# Mutating an antibody against a Vibrio acetyltransferase

The target is a GNAT family acetyltransferase from Vibrio, possibly just one domain of it, and the binder is an antibody Fv.

Target: MELVIPSMEQKSQFLDFYYDLADNDPDNADYYSLANESFSRYIKSLEDEEQGQNLRPQHVPCSHRWLCDSNSRIVGVIRIRHNISTPILEKFCGHIGYDIAPAYRNLGYATLMLGLGLKMASQLSIDSVLISADEDNFPSRKVIERNGGKLDTIVYSTEFESNIARYWIRT

Starting design: VH: EVQLVQSGGDLVQPGGSLRLSCAVSGFSFEFFPMTWVRQAPGRGLEWVSLISAGGNTYYADSVKGRFTISRDNSKNTLYLQMNSLRVEDTAVYYCARIGISKFFDNPMAYWGQGTLVTVSS VL: DIQMTQSPSALSASVGDRVTITCQASQDIRFSVNWYQQKPGKAPKLLIYDIFKLHTGVPSRFSGGGSGTDFTFTISSLQPEDIATYYCHQDMKYPLTFGQGTKVELK

Backbone model:
Amino acid sequence: MELVIPSMEQKSQFLDFYYDLADNDPDNADYYSLANESFSRYIKSLEDEEQGQNLRPQHVPCSHRWLCDSNSRIVGVIRIRHNISTPILEKFCGHIGYDIAPAYRNLGYATLMLGLGLKMASQLSIDSVLISADEDNFPSRKVIERNGGKLDTIVYSTEFESNIARYWIRT
Amino acid sequence: EVQLVQSGGDLVQPGGSLRLSCAVSGFSFEFFPMTWVRQAPGRGLEWVSLISAGGNTYYADSVKGRFTISRDNSKNTLYLQMNSLRVEDTAVYYCARIGISKFFDNPMAYWGQGTLVTVSS
Amino acid sequence: DIQMTQSPSALSASVGDRVTITCQASQDIRFSVNWYQQKPGKAPKLLIYDIFKLHTGVPSRFSGGGSGTDFTFTISSLQPEDIATYYCHQDMKYPLTFGQGTKVELK
Repeated sequence: MELVIPSMEQKSQFLDFYYDLADNDPDNADYYSLANESFSRYIKSLEDEEQGQNLRPQHVPCSHRWLCDSNSRIVGVIRIRHNISTPILEKFCGHIGYDIAPAYRNLGYATLMLGLGLKMASQLSIDSVLISADEDNFPSRKVIERNGGKLDTIVYSTEFESNIARYWIRT
Repeated sequence: EVQLVQSGGDLVQPGGSLRLSCAVSGFSFEFFPMTWVRQAPGRGLEWVSLISAGGNTYYADSVKGRFTISRDNSKNTLYLQMNSLRVEDTAVYYCARIGISKFFDNPMAYWGQGTLVTVSS
Repeated sequence: DIQMTQSPSALSASVGDRVTITCQASQDIRFSVNWYQQKPGKAPKLLIYDIFKLHTGVPSRFSGGGSGTDFTFTISSLQPEDIATYYCHQDMKYPLTFGQGTKVELK
């Protein structure tokens, strides 16, 4: 299992990930829907975000990586924002977001992927990582806690219509 | 319900000043970038200025140095200070919220009803 | 600056007709194309964002498409309430720029 940089060579494997997510967890699939429209432009937009170029008003520089197994299947994706300088990131979303394909959930891959992502955050000089989950999303909270997350606070968000558990992780 | 209520439009002479206001309700103002767009009579839409949720500001070349966008999150109000007004600044000015949701989309999703600014001698 | 060139500037069509408006960007703008409807005396209204995504409450007869620099907006079956001016817009680079608009009228 390793984190790889998104590339054109992995189009079919990424679309398999997207279709699994769209069919079985559609609320989280919209993040990736543009890959289905034009994969080459989607890759360029991820490269733009990592380079801090062509950032739309609500975006910060962000590194995107895909968790691949030895058969080149993409089992998950992770985003590492280089900063949390916008109010919504600072208060709720934090540095790291991730998704595991529904077919690969409950196999320990999220815990592994977050661990690899924290190593990347350290390489980006992010010494303390903010990461969050809905209060009632116990699987995600366990993933964070297994990676050394310390609960900061639980805050209600009208924006997400939920209670958000905020965690800090030292890298 | 998202609402953007505009005020401050007037008739002013060239070289004059005016401040437009856009009072918002129905959403957490502090999390959204805000923008101004204008439309001269009989003409198309022209972007004027944007202020990010973090306070960074951007301007069209035609207004740089003359217009200042600002926000007061405690009053849920967006402002446009217009100085050194010219006849070509005559337009209906619209405020708009950037984003349908608080993440990752960036269209001008919600608009005020517009306010007329007339610059004439 | 990124120029957005709309075509045509005006058109007339009958109820039930398929209407297509095109918009060309002066450079690759990825997915950063939005479409707005404006009726006389009213503020613009968002219809489509990120090329093809319909804003909440927008009828399914509206659609968007395109690639790279060439984008389309389509009304599959024109209705009387669709009489308006339509604008494309790019939000990738400052200054954010609109096309010049397309006025749609009934025959």

H: and L: mark the antibody's heavy and light chains, each numbered sequentially; residues without a prefix belong to the target. All structures and outcomes here are model predictions, and none has been checked by experiment.

In the starting design, CDR-H1 lies across P87, I88, K91 and F92 and reaches the loop carrying T158 and E159. CDR-H3 touches that loop, Y31 and the loop from R56 to Q58. The light chain rests against a helical surface around L34, E37 and R41, while L:D50 and L:D91 form salt bridges with R56. Each variant is made from the running best and compared with it.

## Variant 1

H:F31L + L:M92Q is superior by the score to the starting design and becomes the running best. The smaller leucine keeps the phenylalanine's packing on P87, I88, F92 and E159, giving up only K91. In CDR-L3, glutamine replaces methionine's packing on N54 with a hydrogen bond to its backbone. An amide plausibly suits this polar loop, though either mutation could account for the gain.

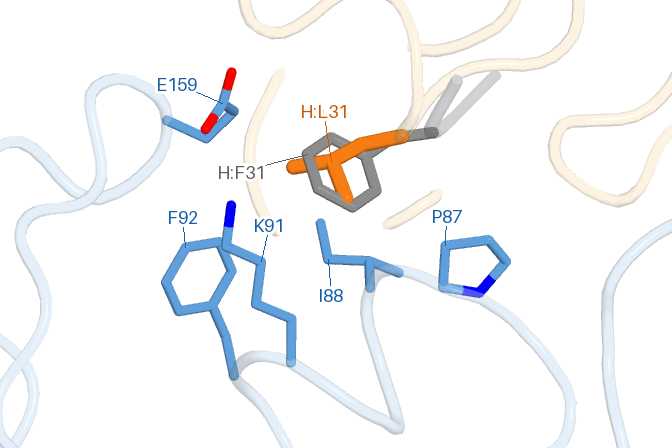
H:F31L beside P87, I88, K91, F92 and E159, with the old side chain gray, the new one orange and the target's residues blue. Dashes in these pictures mark polar contacts in a single prediction; the text follows the consensus of the predictions, so the two can differ.

## Variant 2

H:F32L + L:R30G + L:D50T leaves the score about level, so the running best stands. H:L32 lets go of E159, and the light chain loses salt bridges to D48 and R56. There may be compensation: glycine removes a positive charge near R41, threonine packs on L34, and CDR-H3 gains backbone hydrogen bonds to R56 and H59.

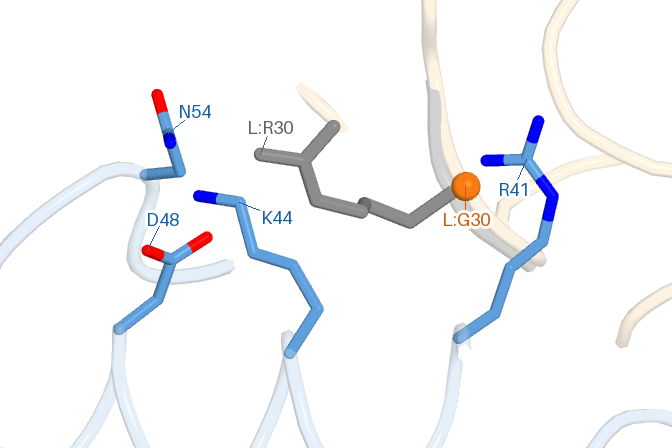
L:R30G with R41, K44, D48 and N54.

## Variant 3

By the score, L:F31T + L:F52I is far inferior and is dropped. L:F31 covers L34, R41 and Y42, whereas threonine reaches only L34. L:F52 covers S33, L34 and E37, whereas isoleucine keeps only E37. The salt bridge from L:K53 to D30 also goes. Short, branched side chains seem unable to span this helical surface as the rings do.

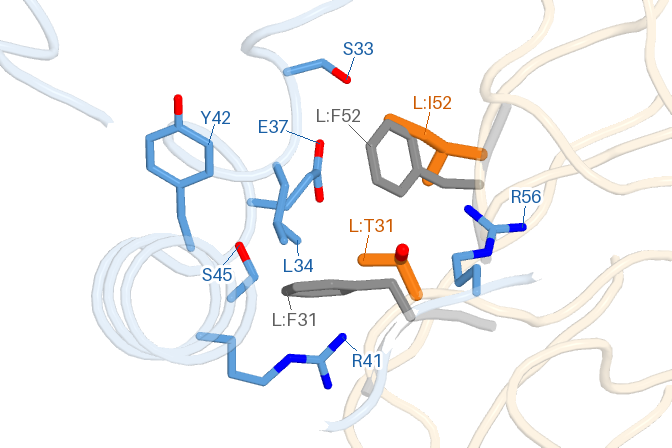
L:F31T and L:F52I around S33, L34, E37, R41 and Y42.

## Variant 4

H:F32Y + L:S32A + L:L96F proves superior by the score, and all three mutations carry forward. Tyrosine preserves the packing on E159, and alanine rests against R56 where serine made a hydrogen bond. In CDR-L3, L:F96 reaches P57, which leucine did not steadily touch, and elsewhere H:I100 gains I88. Aromatic rings pack well against proline, a possible but unisolated source of the gain.

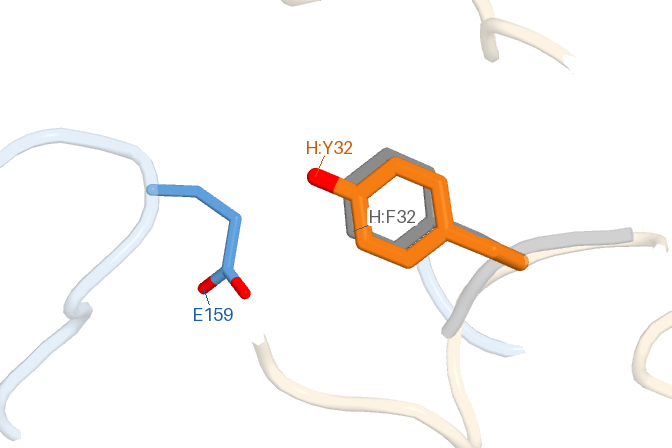
H:F32Y next to E159.

## Variant 5

With H:S28T + H:L50E + H:D105F the score hardly moves, and nothing is retained. Threonine has a hydroxyl like serine and preserves the hydrogen bonds to T158 and E159. The residues at H:50 and H:105 make little or no contact before or after, which may explain why such large chemical changes pass quietly.

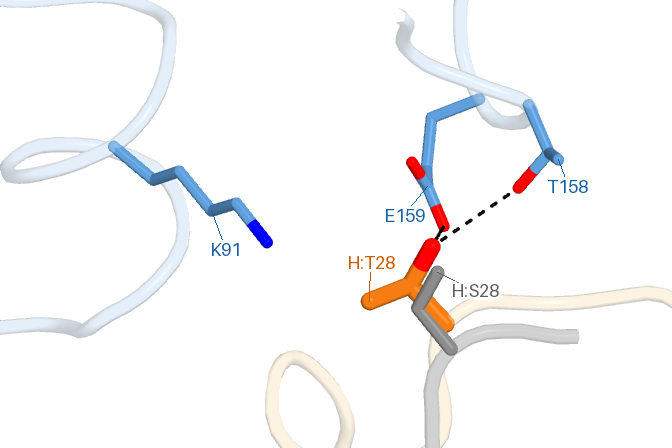
H:S28T with K91, T158 and E159.

## Variant 6

H:S28R + L:F31Q + L:Y94G is inferior by a wide margin on the score and is discarded. Arginine trades serine's hydrogen bonds to T158 and E159 for a salt bridge with E159. Glutamine keeps L34 but loses R41 and S45, and glycine abandons tyrosine's packing on P57 and hydrogen bond to Q58. The new charge pair apparently cannot offset these losses.

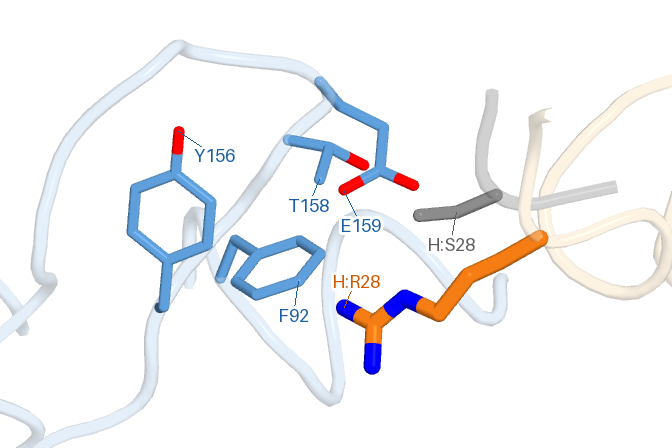
H:S28R among F92, Y156, T158 and E159.

## Variant 7

The score ranks H:S28G + H:L50R + H:G54L as inferior, leaving the running best in place. Glycine retains a backbone hydrogen bond to E159 but has no hydroxyl to offer T158 or E159. H:R50 merely grazes P57 and Q58, while H:L54 adds packing on P87. The missing hydroxyl is the most visible cost.

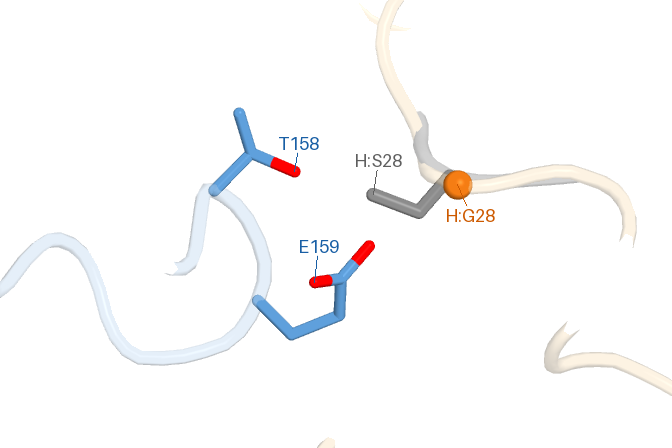
H:S28G beside T158 and E159.

## Variant 8

H:S28G + H:D105H comes out inferior by the score and is set aside. This time glycine loses every hydrogen bond at H:28, while histidine, like the aspartate before it, only brushes H59. Two setbacks with glycine, against a level result with threonine, suggest that the hydroxyl matters, although it is never changed alone.

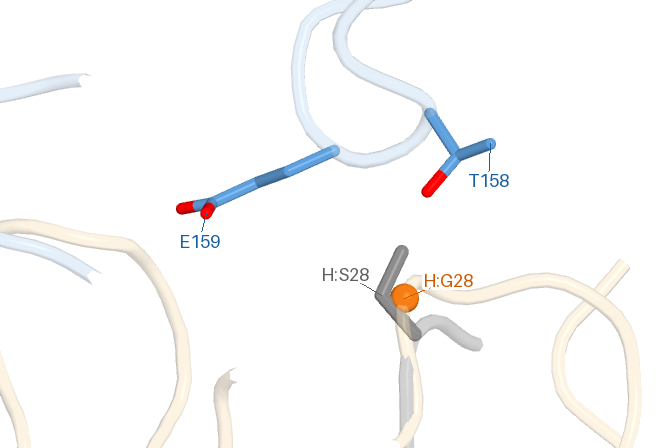
H:S28G with T158 and E159.

## Variant 9

H:E30Y + H:L31R is greatly inferior by the score and goes no further. The complex cannot be modelled with confidence, so the new contacts are unknown. In the running best, H:E30 pairs with K91 and H:L31 sits on P87, I88, F92 and E159. Removing the acid and putting a positive charge on a largely hydrophobic patch near K91 could both be harmful.

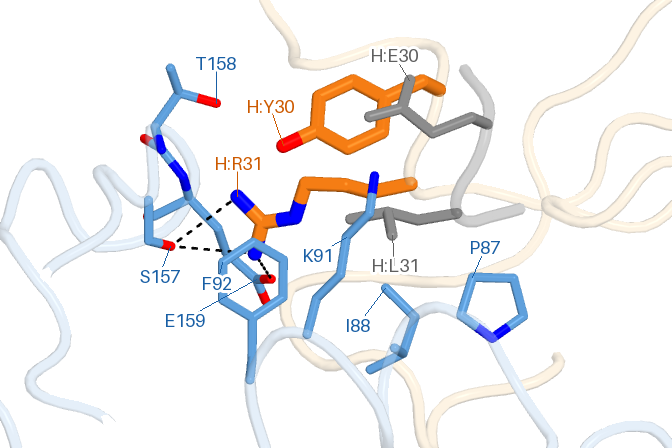
H:L31R and H:E30Y with P87, I88, K91, F92 and E159.

## Variant 10

H:G54N + L:F31Y is superior by the score and takes over as the running best. Where glycine hardly reached P87, asparagine packs against it and hydrogen bonds to the S85 backbone. Tyrosine keeps a ring on L34 and S45 and exchanges R41 for R56, while L:R30 and L:I51 pick up R41. Adding polar groups while preserving the ring seems to suit these partly polar surfaces.

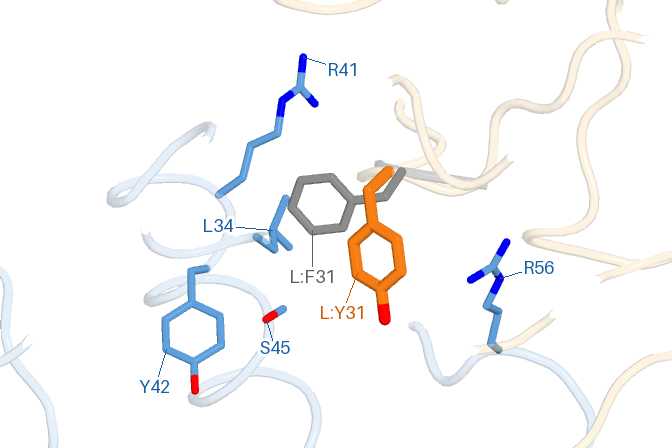
L:F31Y among L34, R41, Y42, S45 and R56.

## Variant 11

L:D50E + L:F52N + L:Y94M scores as far inferior and is rejected. Glutamate maintains the salt bridge with R56. Asparagine, however, offers just a hydrogen bond to E37 in place of packing on S33, L34 and E37, and methionine loses the bond to Q58 and most of the contact with P57. The two lost rings are the likelier cause.

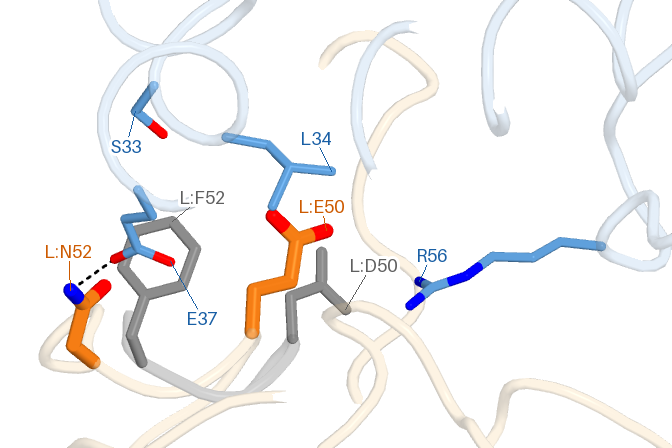
L:F52N and L:D50E with S33, L34, E37 and R56.

## Variant 12

H:A53P + H:K102R is roughly equal by the score, and the running best is unchanged. Proline packs on P87 as alanine did. In CDR-H3, arginine gives up lysine's packing on F160 without finding a steady partner, and H:N54 slips off P87. These contacts appear to count for little here.

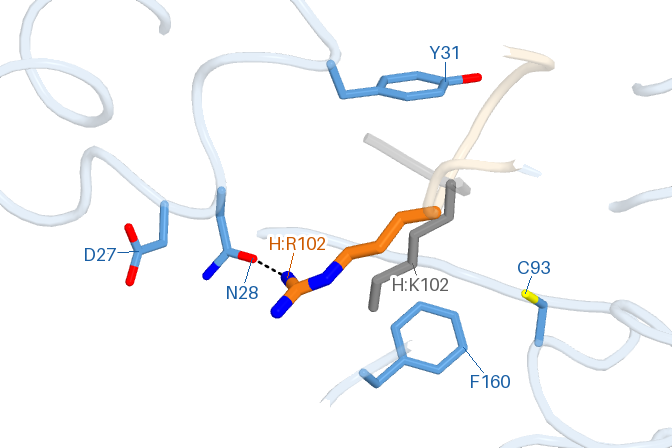
H:K102R with D27, N28, Y31, C93 and F160.

## Variant 13

On the score, L:R30Y + L:Y49L + L:D50S is much inferior, so it is not kept. L:Y30 hydrogen bonds to D48 and N54 but loses arginine's salt bridge to D48 and backbone bond to R41. The framework position L:49 has little contact either way. R56 loses salt bridges with both L:D50 and H:D105, and R41 loses L:I51 and L:G68. Since variant 2 tolerates losing both L:R30 and L:D50, the wider disruption probably matters more than either salt bridge they make.

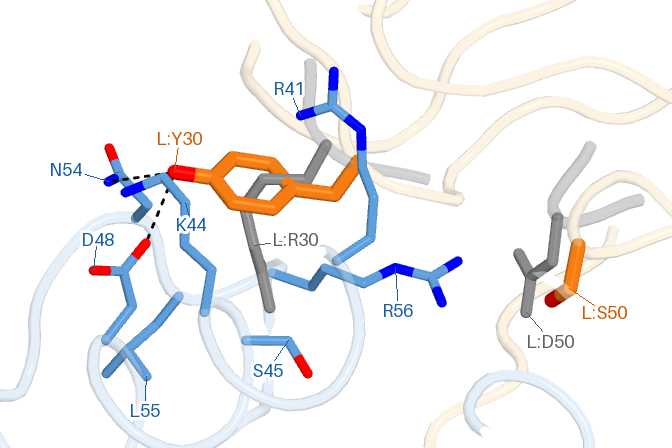
L:R30Y and L:D50S around R41, K44, D48, N54 and R56.

## Variant 14

H:S52D + H:K102R + L:R30S ranks as superior by the score and is the new running best. H:52 has no steady contact before or after. H:R102 leaves F160, packs on Y31 and forms a salt bridge with E49, while H:F104 gains E159. L:S30 keeps only the backbone bond to R41, removing a positive charge from that neighborhood. The same H:K102R finds no partner in variant 12, so any benefit seems to depend on context.

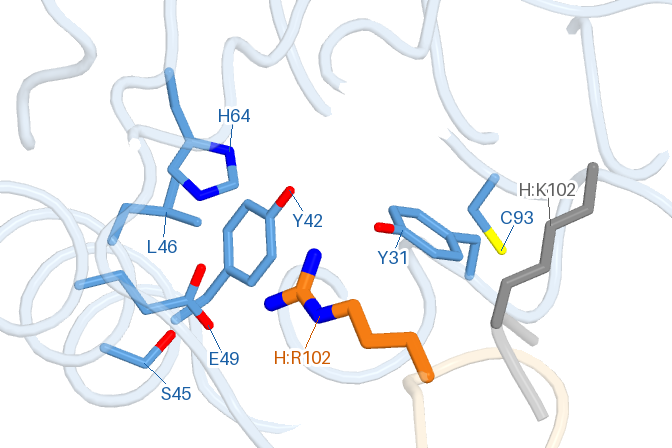
H:K102R among Y31, Y42, S45, L46 and E49.

## Variant 15

H:P33H + L:F52Y + L:Q92Y turns out far inferior by the score and is abandoned. Histidine adds P57 to proline's contact with Q58. L:Y52 keeps its packing and adds hydrogen bonds to S33 and the L34 backbone, and L:Y92 still bonds to N54. These local contacts do not explain the drop. Elsewhere, H:R102 loses Y31, H:F104 loses E159 and L:Y94 loses its bond to Q58, perhaps because the larger side chains shift the fit.

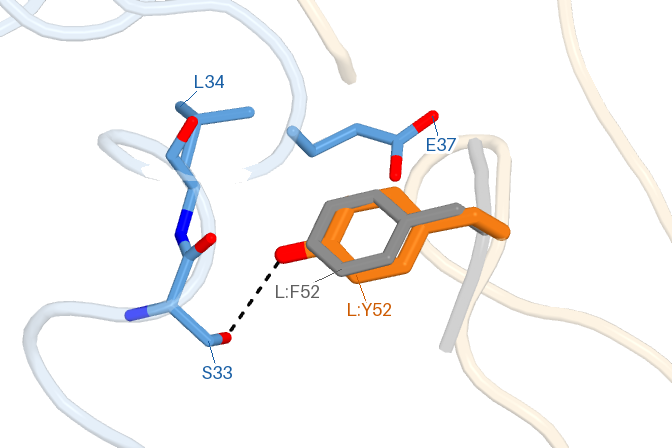
L:F52Y against S33, L34 and E37.

## Variant 16

H:N54Y + H:G99F is inferior by the score, and the running best holds. Tyrosine keeps the bond to S85 and adds P87, while phenylalanine packs on P57 and Q58, where glycine only skimmed Q58. However, H:L31 loses E159, H:P33 loses Q58, H:I100 loses I88, and H:R102 moves near the like-charged R56. The extra bulk may displace neighboring loops.

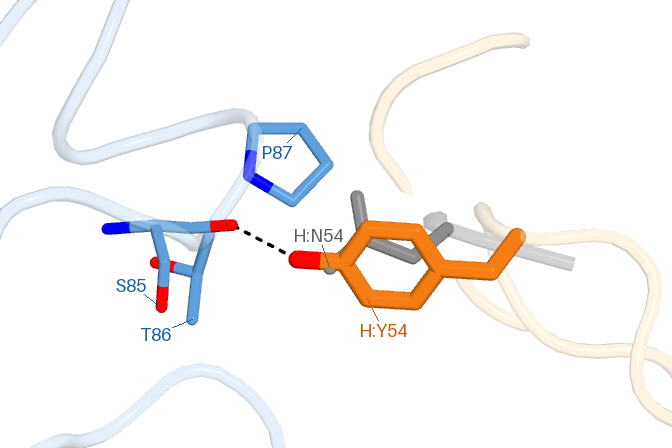
H:N54Y with S85, T86 and P87.

## What the target wants from a binder

The best design overall is variant 14, which also carries the mutations of variants 1, 4 and 10. It is far superior to the start by the score, and its interface is predicted with confidence.

Final design: VH: EVQLVQSGGDLVQPGGSLRLSCAVSGFSFELYPMTWVRQAPGRGLEWVSLIDANGNTYYADSVKGRFTISRDNSKNTLYLQMNSLRVEDTAVYYCARIGISRFFDNPMAYWGQGTLVTVSS VL: DIQMTQSPSALSASVGDRVTITCQASQDISYAVNWYQQKPGKAPKLLIYDIFKLHTGVPSRFSGGGSGTDFTFTISSLQPEDIATYYCHQDQKYPFTFGQGTKVELK

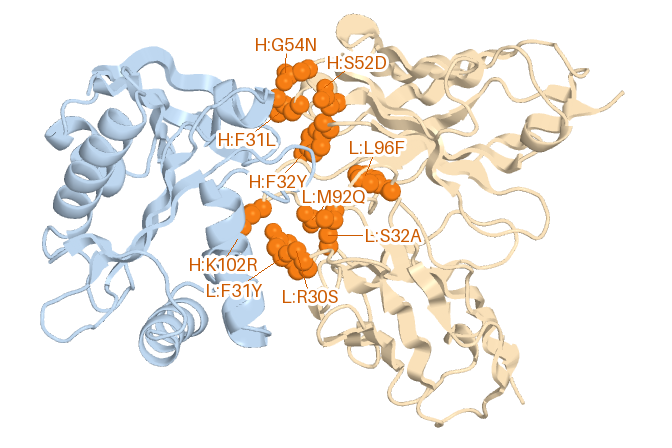
The whole final complex, with the target pale blue, the binder pale orange and the side chains that differ from the start as orange spheres.

Because mutations always come in groups, these preferences are inferences. On the light chain, the predictions favor aromatic rings: tyrosine at L:31 and phenylalanine at L:52 over the L34 surface, and L:Y94 and L:F96 against P57. L:Q92 supplies an amide for the N54 backbone, and a small residue suffices at L:30. Aspartates at L:50, L:91 and H:105 surround R56, though L:D50 can be lost in at least one setting.

On the heavy chain, the predictions favor a small hydroxyl at H:28 for T158 and E159, an acid at H:30 for K91, and leucine at H:31 on the P87, I88 and F92 patch. Asparagine at H:54 meets the S85 backbone, and arginine at H:102 can reach Y31 and E49.

The changes to avoid are removing the rings at L:31, L:52 or L:94, stripping the H:28 hydroxyl, and combining a positive charge at H:31 with loss of the H:30 acid. Added bulk also calls for caution, since new local contacts can come at the expense of existing ones elsewhere.